The target is a type II toxin-antitoxin system RelE/ParE family toxin, with the sequence: MYSLEVERSCEAVIRKRCKKNKVLREALEKKIKQVLVNPHAFKPLRAPLENTWRVHILGSFVLIYDIDEKRKVVRLLKFAHHDEAYD

The starting binder is a nanobody, numbered sequentially along its chain: QVQLQESGGGLVQTGGSLRLSCKASGRSLDDYLLAWSRQAPGKQREFVASIYWNSPPTYYSGSVKGRFTVSRDNAKETVYLQMNDLKPEDSAVYYCAAGKSLLQFYYPSNKIYWGRGTQVTVSS

Folding the sequences together gives this model.
Amino acid sequence: MYSLEVERSCEAVIRKRCKKNKVLREALEKKIKQVLVNPHAFKPLRAPLENTWRVHILGSFVLIYDIDEKRKVVRLLKFAHHDEAYD
Amino acid sequence: QVQLQESGGGLVQTGGSLRLSCKASGRSLDDYLLAWSRQAPGKQREFVASIYWNSPPTYYSGSVKGRFTVSRDNAKETVYLQMNDLKPEDSAVYYCAAGKSLLQFYYPSNKIYWGRGTQVTVSS
């Protein structure tokens, strides 16, 4: 399993969105665990976001991460509603 | 039941290092994350780092930016926080915690076991 690092801005959104939404919290945690087992199993993004991956949470949210393969670390970069994720 | 006891806090100069220990005892921790959180005066408690009790993965808040390392020694039932390049902003009471959920350390939860805390003070 990979280790996890969470960017400050991503951490703030996770804390805000998941504070009173148990369903989202559990879905996000489940997906994070799946990513940590095999982070290359999900869809990579193309330039200019090369070296990043995207997963969907409950159909309405996206989680964007990159991989530091040398350290075996997944870094969570962005968590957002999919209507806002690419603006 | 899980009992957590922190030690290793103290006064240290800016740029210095300190290693905190958390002795974990009681029932089995097989499904637990062991975590470090900290609280400075007038601020909310914030998550720092965690480690699974029975597997290698570690988790870090962006706030520590590679300066801190969490580790464990299961034979000694102990989790460590190695803190390097310490800054006055790192001054806080550091708490050991145990929980079963990755994200629960980001918000208040009554399902977390907490230690009593150990004071870390970084002088300029």

All structures and binding changes here are computed predictions, not laboratory measurements.

Hypothetically, would Tyr107Gln, in the binder's CDR3 loop, make binding worse or better?

Prediction: Worse. Tyr107 hydrogen-bonds to and lies against Arg25 on a target helix. With glutamine, the complex has no reliable modelled arrangement, so the new contacts are unknown. Glutamine can hydrogen-bond too, which suggests that the ring is what is missed. The starting design remains the reference, the best so far.

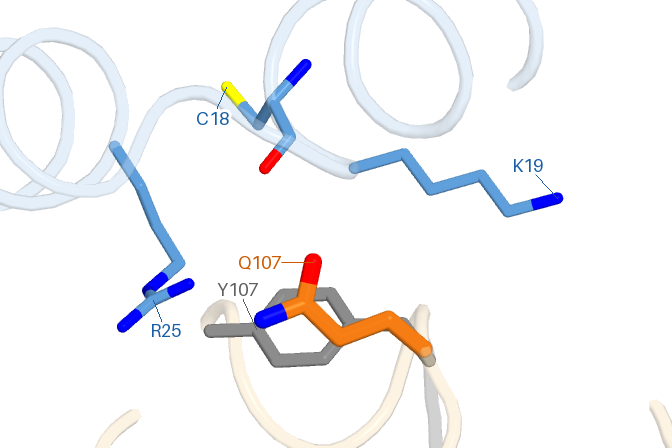
Tyr107Gln near target Cys18, Lys19 and Arg25, with the old side chain gray, the new one orange and target residues blue. Here and below, any dashes link polar atoms that lie close in one sampled model; the discussion ignores those that don't recur across predictions.

Could Tyr59Val, in CDR2, weaken the interaction with the target?

Prediction: Unlikely; it should strengthen it. Tyr59 touches target Leu4 and Leu36, whereas valine keeps only Leu4. The binder's flanking residues 58 and 60 pair backbone to backbone with a target strand, so valine's preference for strands may outweigh the lost packing. This mutant becomes the reference.

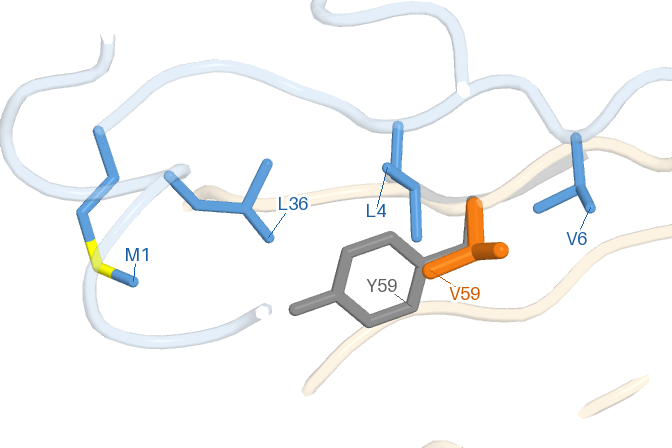
Tyr59Val beside target Met1, Leu4, Val6 and Leu36.

What is the call on Ser101Asn in CDR3: keep, cut or indifferent?

Prediction: Indifferent; binding is about flat. Serine hydrogen-bonds to target Glu29, while asparagine only grazes it, so that bond appears dispensable. The reference keeps serine.

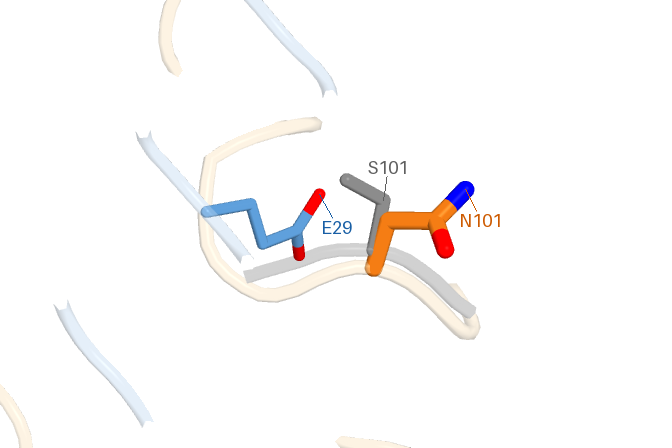
Ser101Asn beside target Glu29.

Can the CDR2 mutant Thr58His/Val59Tyr out-bind the reference?

Prediction: No, it falls far short. Thr58 hydrogen-bonds to target Ser3 through both side chain and backbone. Histidine loses these bonds, retaining just the backbone pairing with target Leu4. Tyr59 regains target Leu36, but the binder's Lys65 now sits near the like-charged target Arg75. Tyrosine has already proved less favorable at 59, so histidine cannot take all the blame.

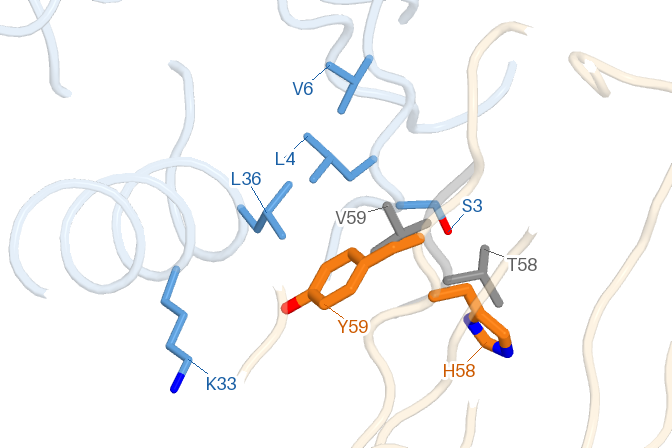
Thr58His/Val59Tyr with target Ser3, Leu4, Val6, Lys33 and Leu36.

Which binds more strongly, the CDR2 mutant Tyr52Asn/Val59Ile or the reference?

Prediction: The reference. Tyr52 only brushes target Lys33, and asparagine finds no lasting partner. Ile59 rests on target Leu4 just as valine does. These contacts do little to explain the decline, and either mutation could be responsible.

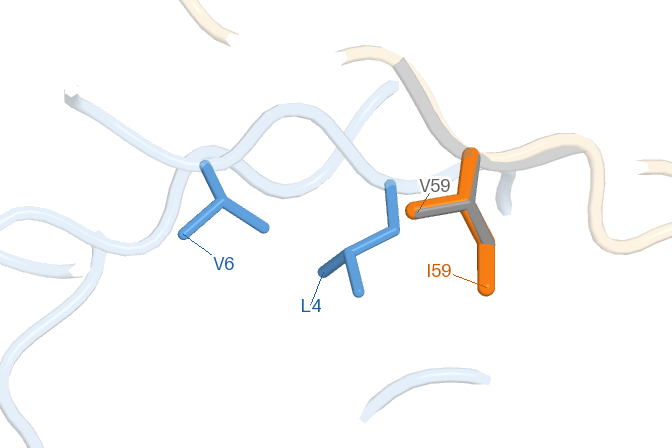
Val59Ile beside target Leu4 and Val6.

Would Leu102Lys/Leu103Lys, in CDR3, make this binder worse or better?

Prediction: Much worse. The leucines lie against a target helix, Leu102 on Glu29 and Ile32, and Leu103 on Leu28 and Glu29. The mutant cannot be placed on the target with confidence. Although lysine might seem a natural partner for glutamate, this patch probably needs nonpolar cover, and burying charges there would be costly.

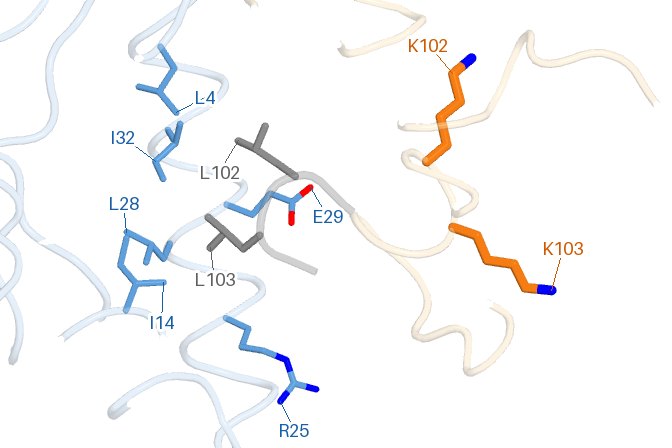
Leu102Lys/Leu103Lys laid onto the reference pose, with target Leu4, Ile14, Arg25, Leu28, Glu29 and Ile32.

Could Tyr106Leu, also in CDR3, weaken the interaction?

Prediction: Yes, it likely does. Tyr106 hydrogen-bonds to target Glu11 and packs against both Glu11 and Ile14. Leucine, shorter and without a hydroxyl, keeps only the packing on Glu11. Tyrosine seems to suit this spot by serving an acidic residue and a greasy one at once.

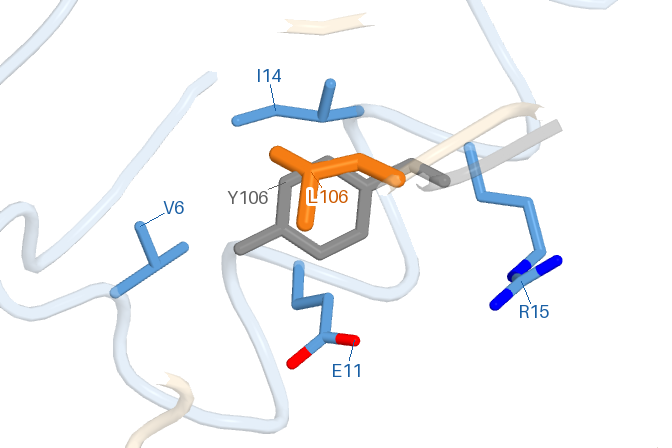
Tyr106Leu with target Val6, Glu11, Ile14 and Arg15.

Is Tyr107Ile one to keep, cut or shrug at?

Prediction: Cut; binding worsens sharply. Isoleucine gives up target Arg25 and settles against Cys18 and Lys19 instead. The binder's neighboring Tyr106 also loses its bond to target Glu11 and its contact with Ile14. Being hydrophobic is apparently not enough at 107.

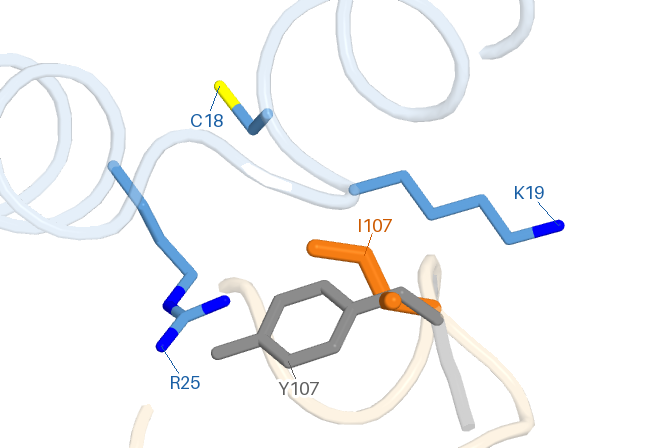
Tyr107Ile near target Cys18, Lys19 and Arg25.

Can the Tyr107Phe mutant out-bind the reference?

Prediction: No, it roughly ties. Phenylalanine cannot hydrogen-bond to target Arg25, but still lies against it and also reaches Ile14, Arg15, Cys18 and Lys19. Taken with glutamine and isoleucine, this suggests that the aromatic ring matters more than the hydroxyl. Tyr107 stays.

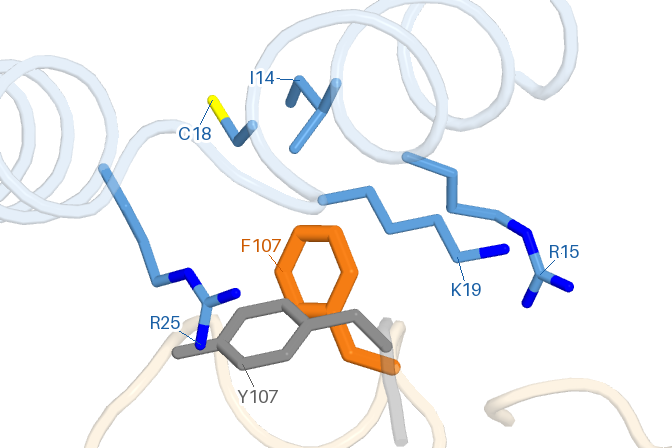
Tyr107Phe among target Ile14, Arg15, Cys18, Lys19 and Arg25.

How does Thr58Asn rank against the reference?

Prediction: The reference binds more strongly. Asparagine preserves the backbone pairing with target Leu4 but loses both bonds to Ser3. A salt bridge forms between the binder's framework Glu46 and target Arg8, without making up the difference. Threonine's short, branched shape probably positions its hydroxyl in a way asparagine cannot copy.

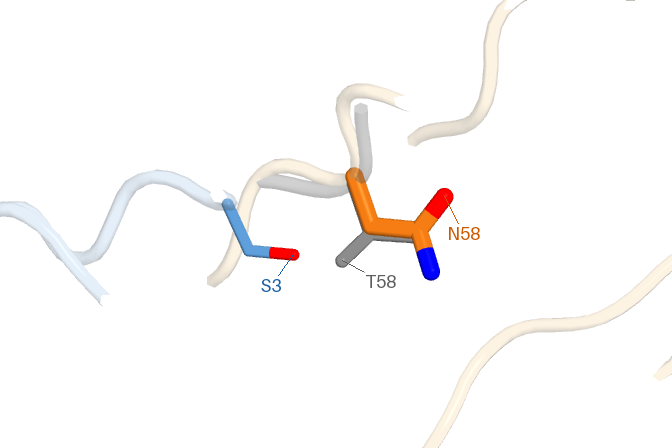
Thr58Asn beside target Ser3.

Hypothetically, would Ser101Leu/Tyr107Leu make binding worse or better?

Prediction: Worse. Leu101 replaces the hydrogen bond to target Glu29 with simple packing. Leu107 touches target Arg15, Cys18, Lys19 and Arg25 but cannot hydrogen-bond to the last, and the binder's Tyr106 loses its bond to target Glu11. The result fits a need for a ring at 107, though the two mutations cannot be separated.

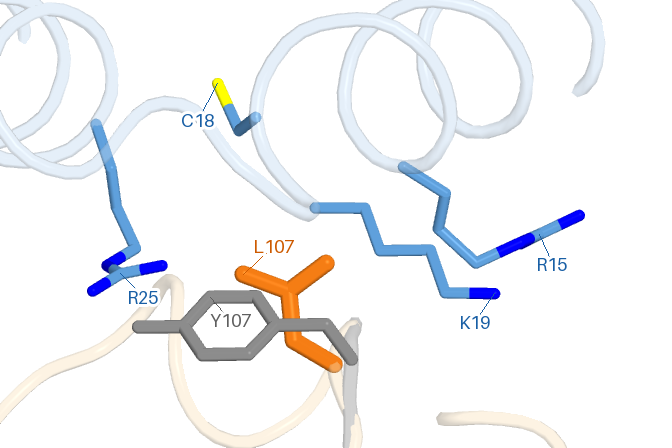
Tyr107Leu with target Arg15, Cys18, Lys19 and Arg25.

Could Leu103Ile weaken the interaction with the target?

Prediction: Unlikely; it should strengthen it. Isoleucine keeps leucine's contacts with target Leu28 and Glu29, adds Arg25, and makes a backbone hydrogen bond to Glu29. Framework Gln44 and Arg45 gain bonds to target Arg15, while the binder's Tyr107 loses its bond to target Arg25. Branching nearer the backbone may seat the loop better on this helix. This mutant is the new reference.

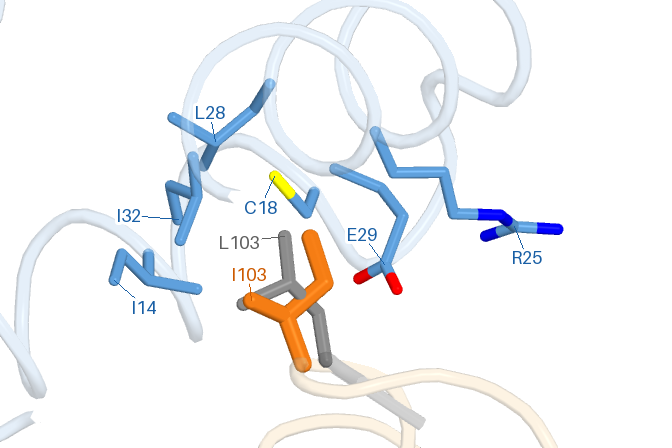
Leu103Ile among target Ile14, Cys18, Arg25, Leu28, Glu29 and Ile32.

What is the call on Tyr106Arg: keep, cut or indifferent?

Prediction: Cut; binding is far worse. Tyrosine bonds to target Glu11 and covers Ile14, whereas the arginine mutant yields no dependable pose. Arginine could in principle pair with Glu11, but it may be a poor substitute for the ring, and the helix already carries positive charges such as Arg15.

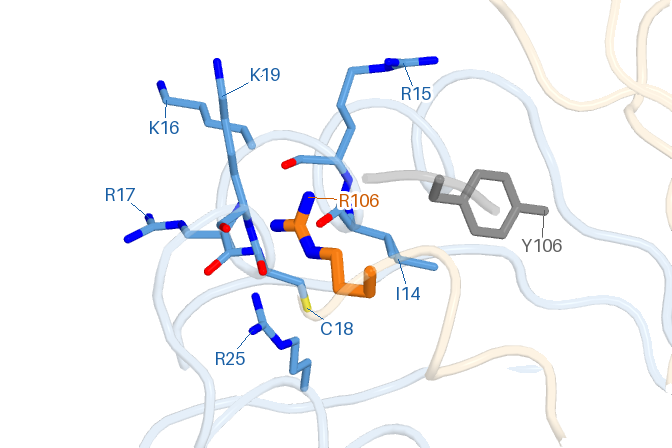
Tyr106Arg laid onto the reference pose, near target Ile14, Arg15, Lys16, Arg17, Cys18, Lys19 and Arg25.

Can the Leu102Ile mutant out-bind the reference?

Prediction: Yes, it can. Isoleucine retains the backbone bond and packing with target Glu29, but loses leucine's contact with Lys33. The framework bonds to target Arg15 disappear too. The contacts do not explain the gain, though a branched residue might steady the loop. This mutant becomes the reference.

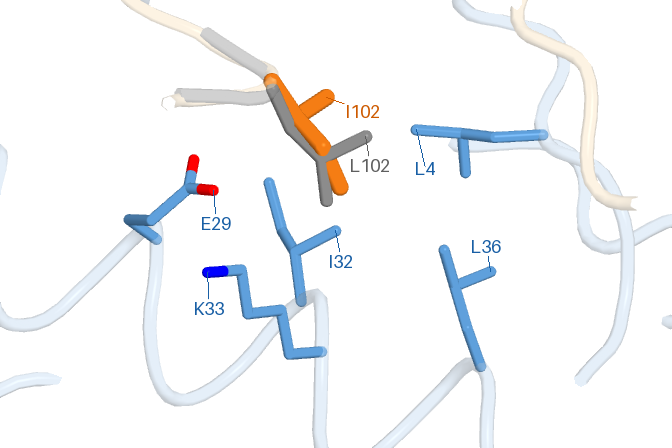
Leu102Ile with target Leu4, Glu29, Ile32, Lys33 and Leu36.

With both isoleucines in place, which binds more strongly, Tyr106Leu or the reference?

Prediction: The reference, by a wide margin. This time leucine touches both target Glu11 and Ile14, as tyrosine does, yet the hydrogen bond to Glu11 is again missing. That points to the hydroxyl, the ring that positions it, or both.

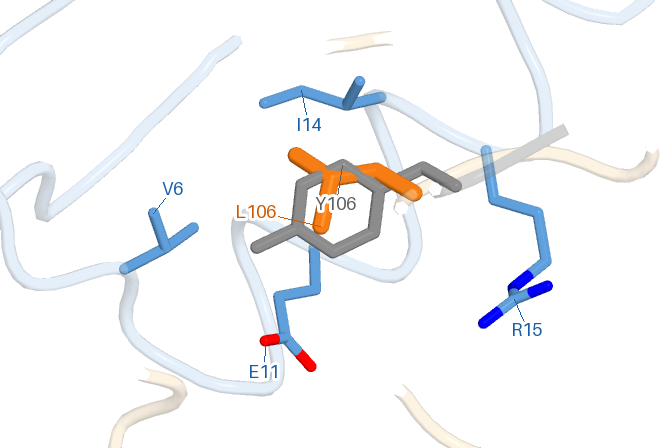
Tyr106Leu in the updated reference, with target Val6, Glu11, Ile14 and Arg15.

Would Thr58Tyr make this binder worse or better?

Prediction: Much worse. The backbone bonds to target Ser3 and Leu4 survive, but the side-chain bond to Ser3 does not. Histidine and asparagine lose it as well, so the site seems to need a hydroxyl close to the backbone, and tyrosine's is too far out.

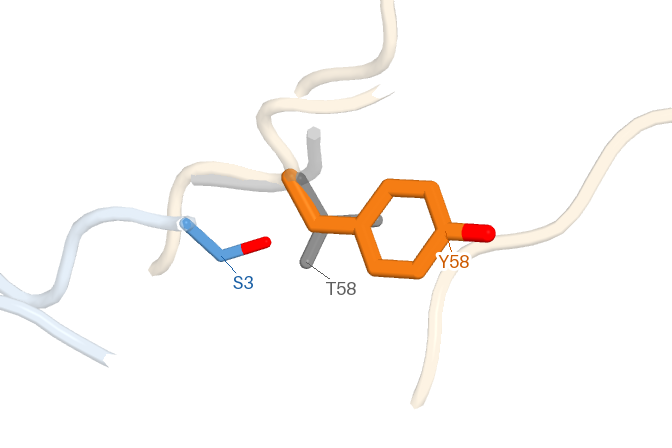
Thr58Tyr beside target Ser3.

Could Tyr52Phe/Pro57Val, in CDR2, weaken the interaction?

Prediction: Unlikely; it should strengthen it. Tyr52 only skims target Met1 and Lys33, while phenylalanine rests against Met1. Val57 keeps proline's contact with Met1 and adds target Tyr2, and the binder's Ile102 picks up target Lys33. Better nonpolar cover of the target's N-terminus is a plausible cause, though neither mutation can be credited alone. Both are carried forward.

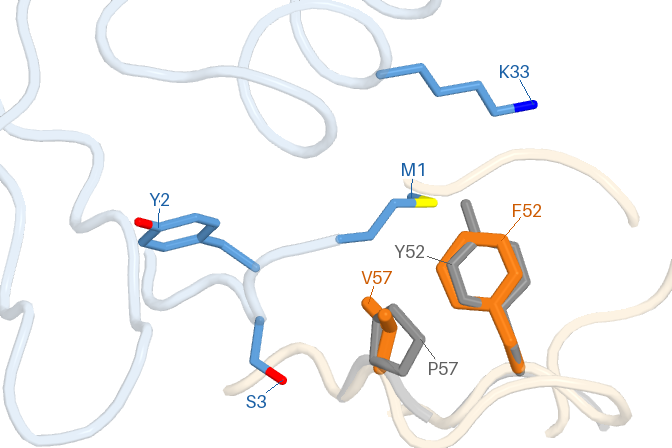
Tyr52Phe/Pro57Val with target Met1, Tyr2, Ser3 and Lys33.

The best design overall is Tyr52Phe/Pro57Val/Tyr59Val/Leu102Ile/Leu103Ile, predicted to bind far better than the start and with a confidently modelled interface. Its sequence is: QVQLQESGGGLVQTGGSLRLSCKASGRSLDDYLLAWSRQAPGKQREFVASIFWNSPVTVYSGSVKGRFTVSRDNAKETVYLQMNDLKPEDSAVYYCAAGKSIIQFYYPSNKIYWGRGTQVTVSS

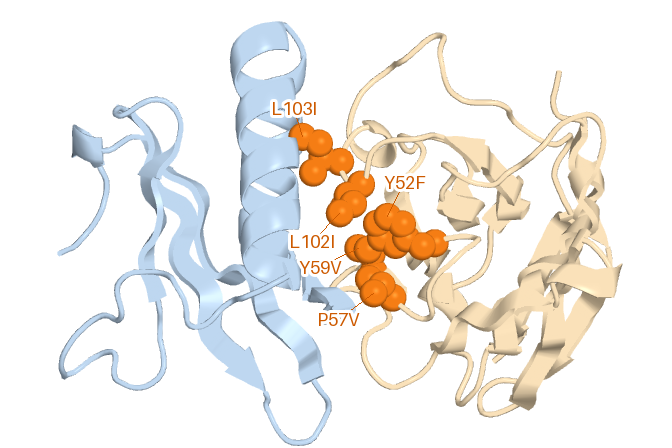
The final complex, with the target pale blue, the binder pale orange and side chains that differ from the start as orange spheres.

The predictions favor a binder that holds two parts of this target. Along the N-terminal strand, binder residues 58, 60 and 62 pair through their backbones with target Leu4 and Val6. Position 58 is best as threonine, bonded to target Ser3, and 59 as a compact valine on Leu4. Phenylalanine at 52 and valine at 57, taken together, suit target Met1 and Tyr2.

On the helices, the predictions favor isoleucines at binder positions 102 and 103, both packing on target Glu29 and bonding to it through their backbones. Position 106 calls for tyrosine against target Glu11 and Ile14, and 107 for an aromatic ring, tyrosine or phenylalanine, against Arg25. Position 101 accepts serine or asparagine.

The changes to avoid are larger residues at 58, paired lysines at 102 and 103, leucine or arginine at 106, and loss of the ring at 107. Predicted gains come from reshaping nonpolar side chains while these anchors stay in place.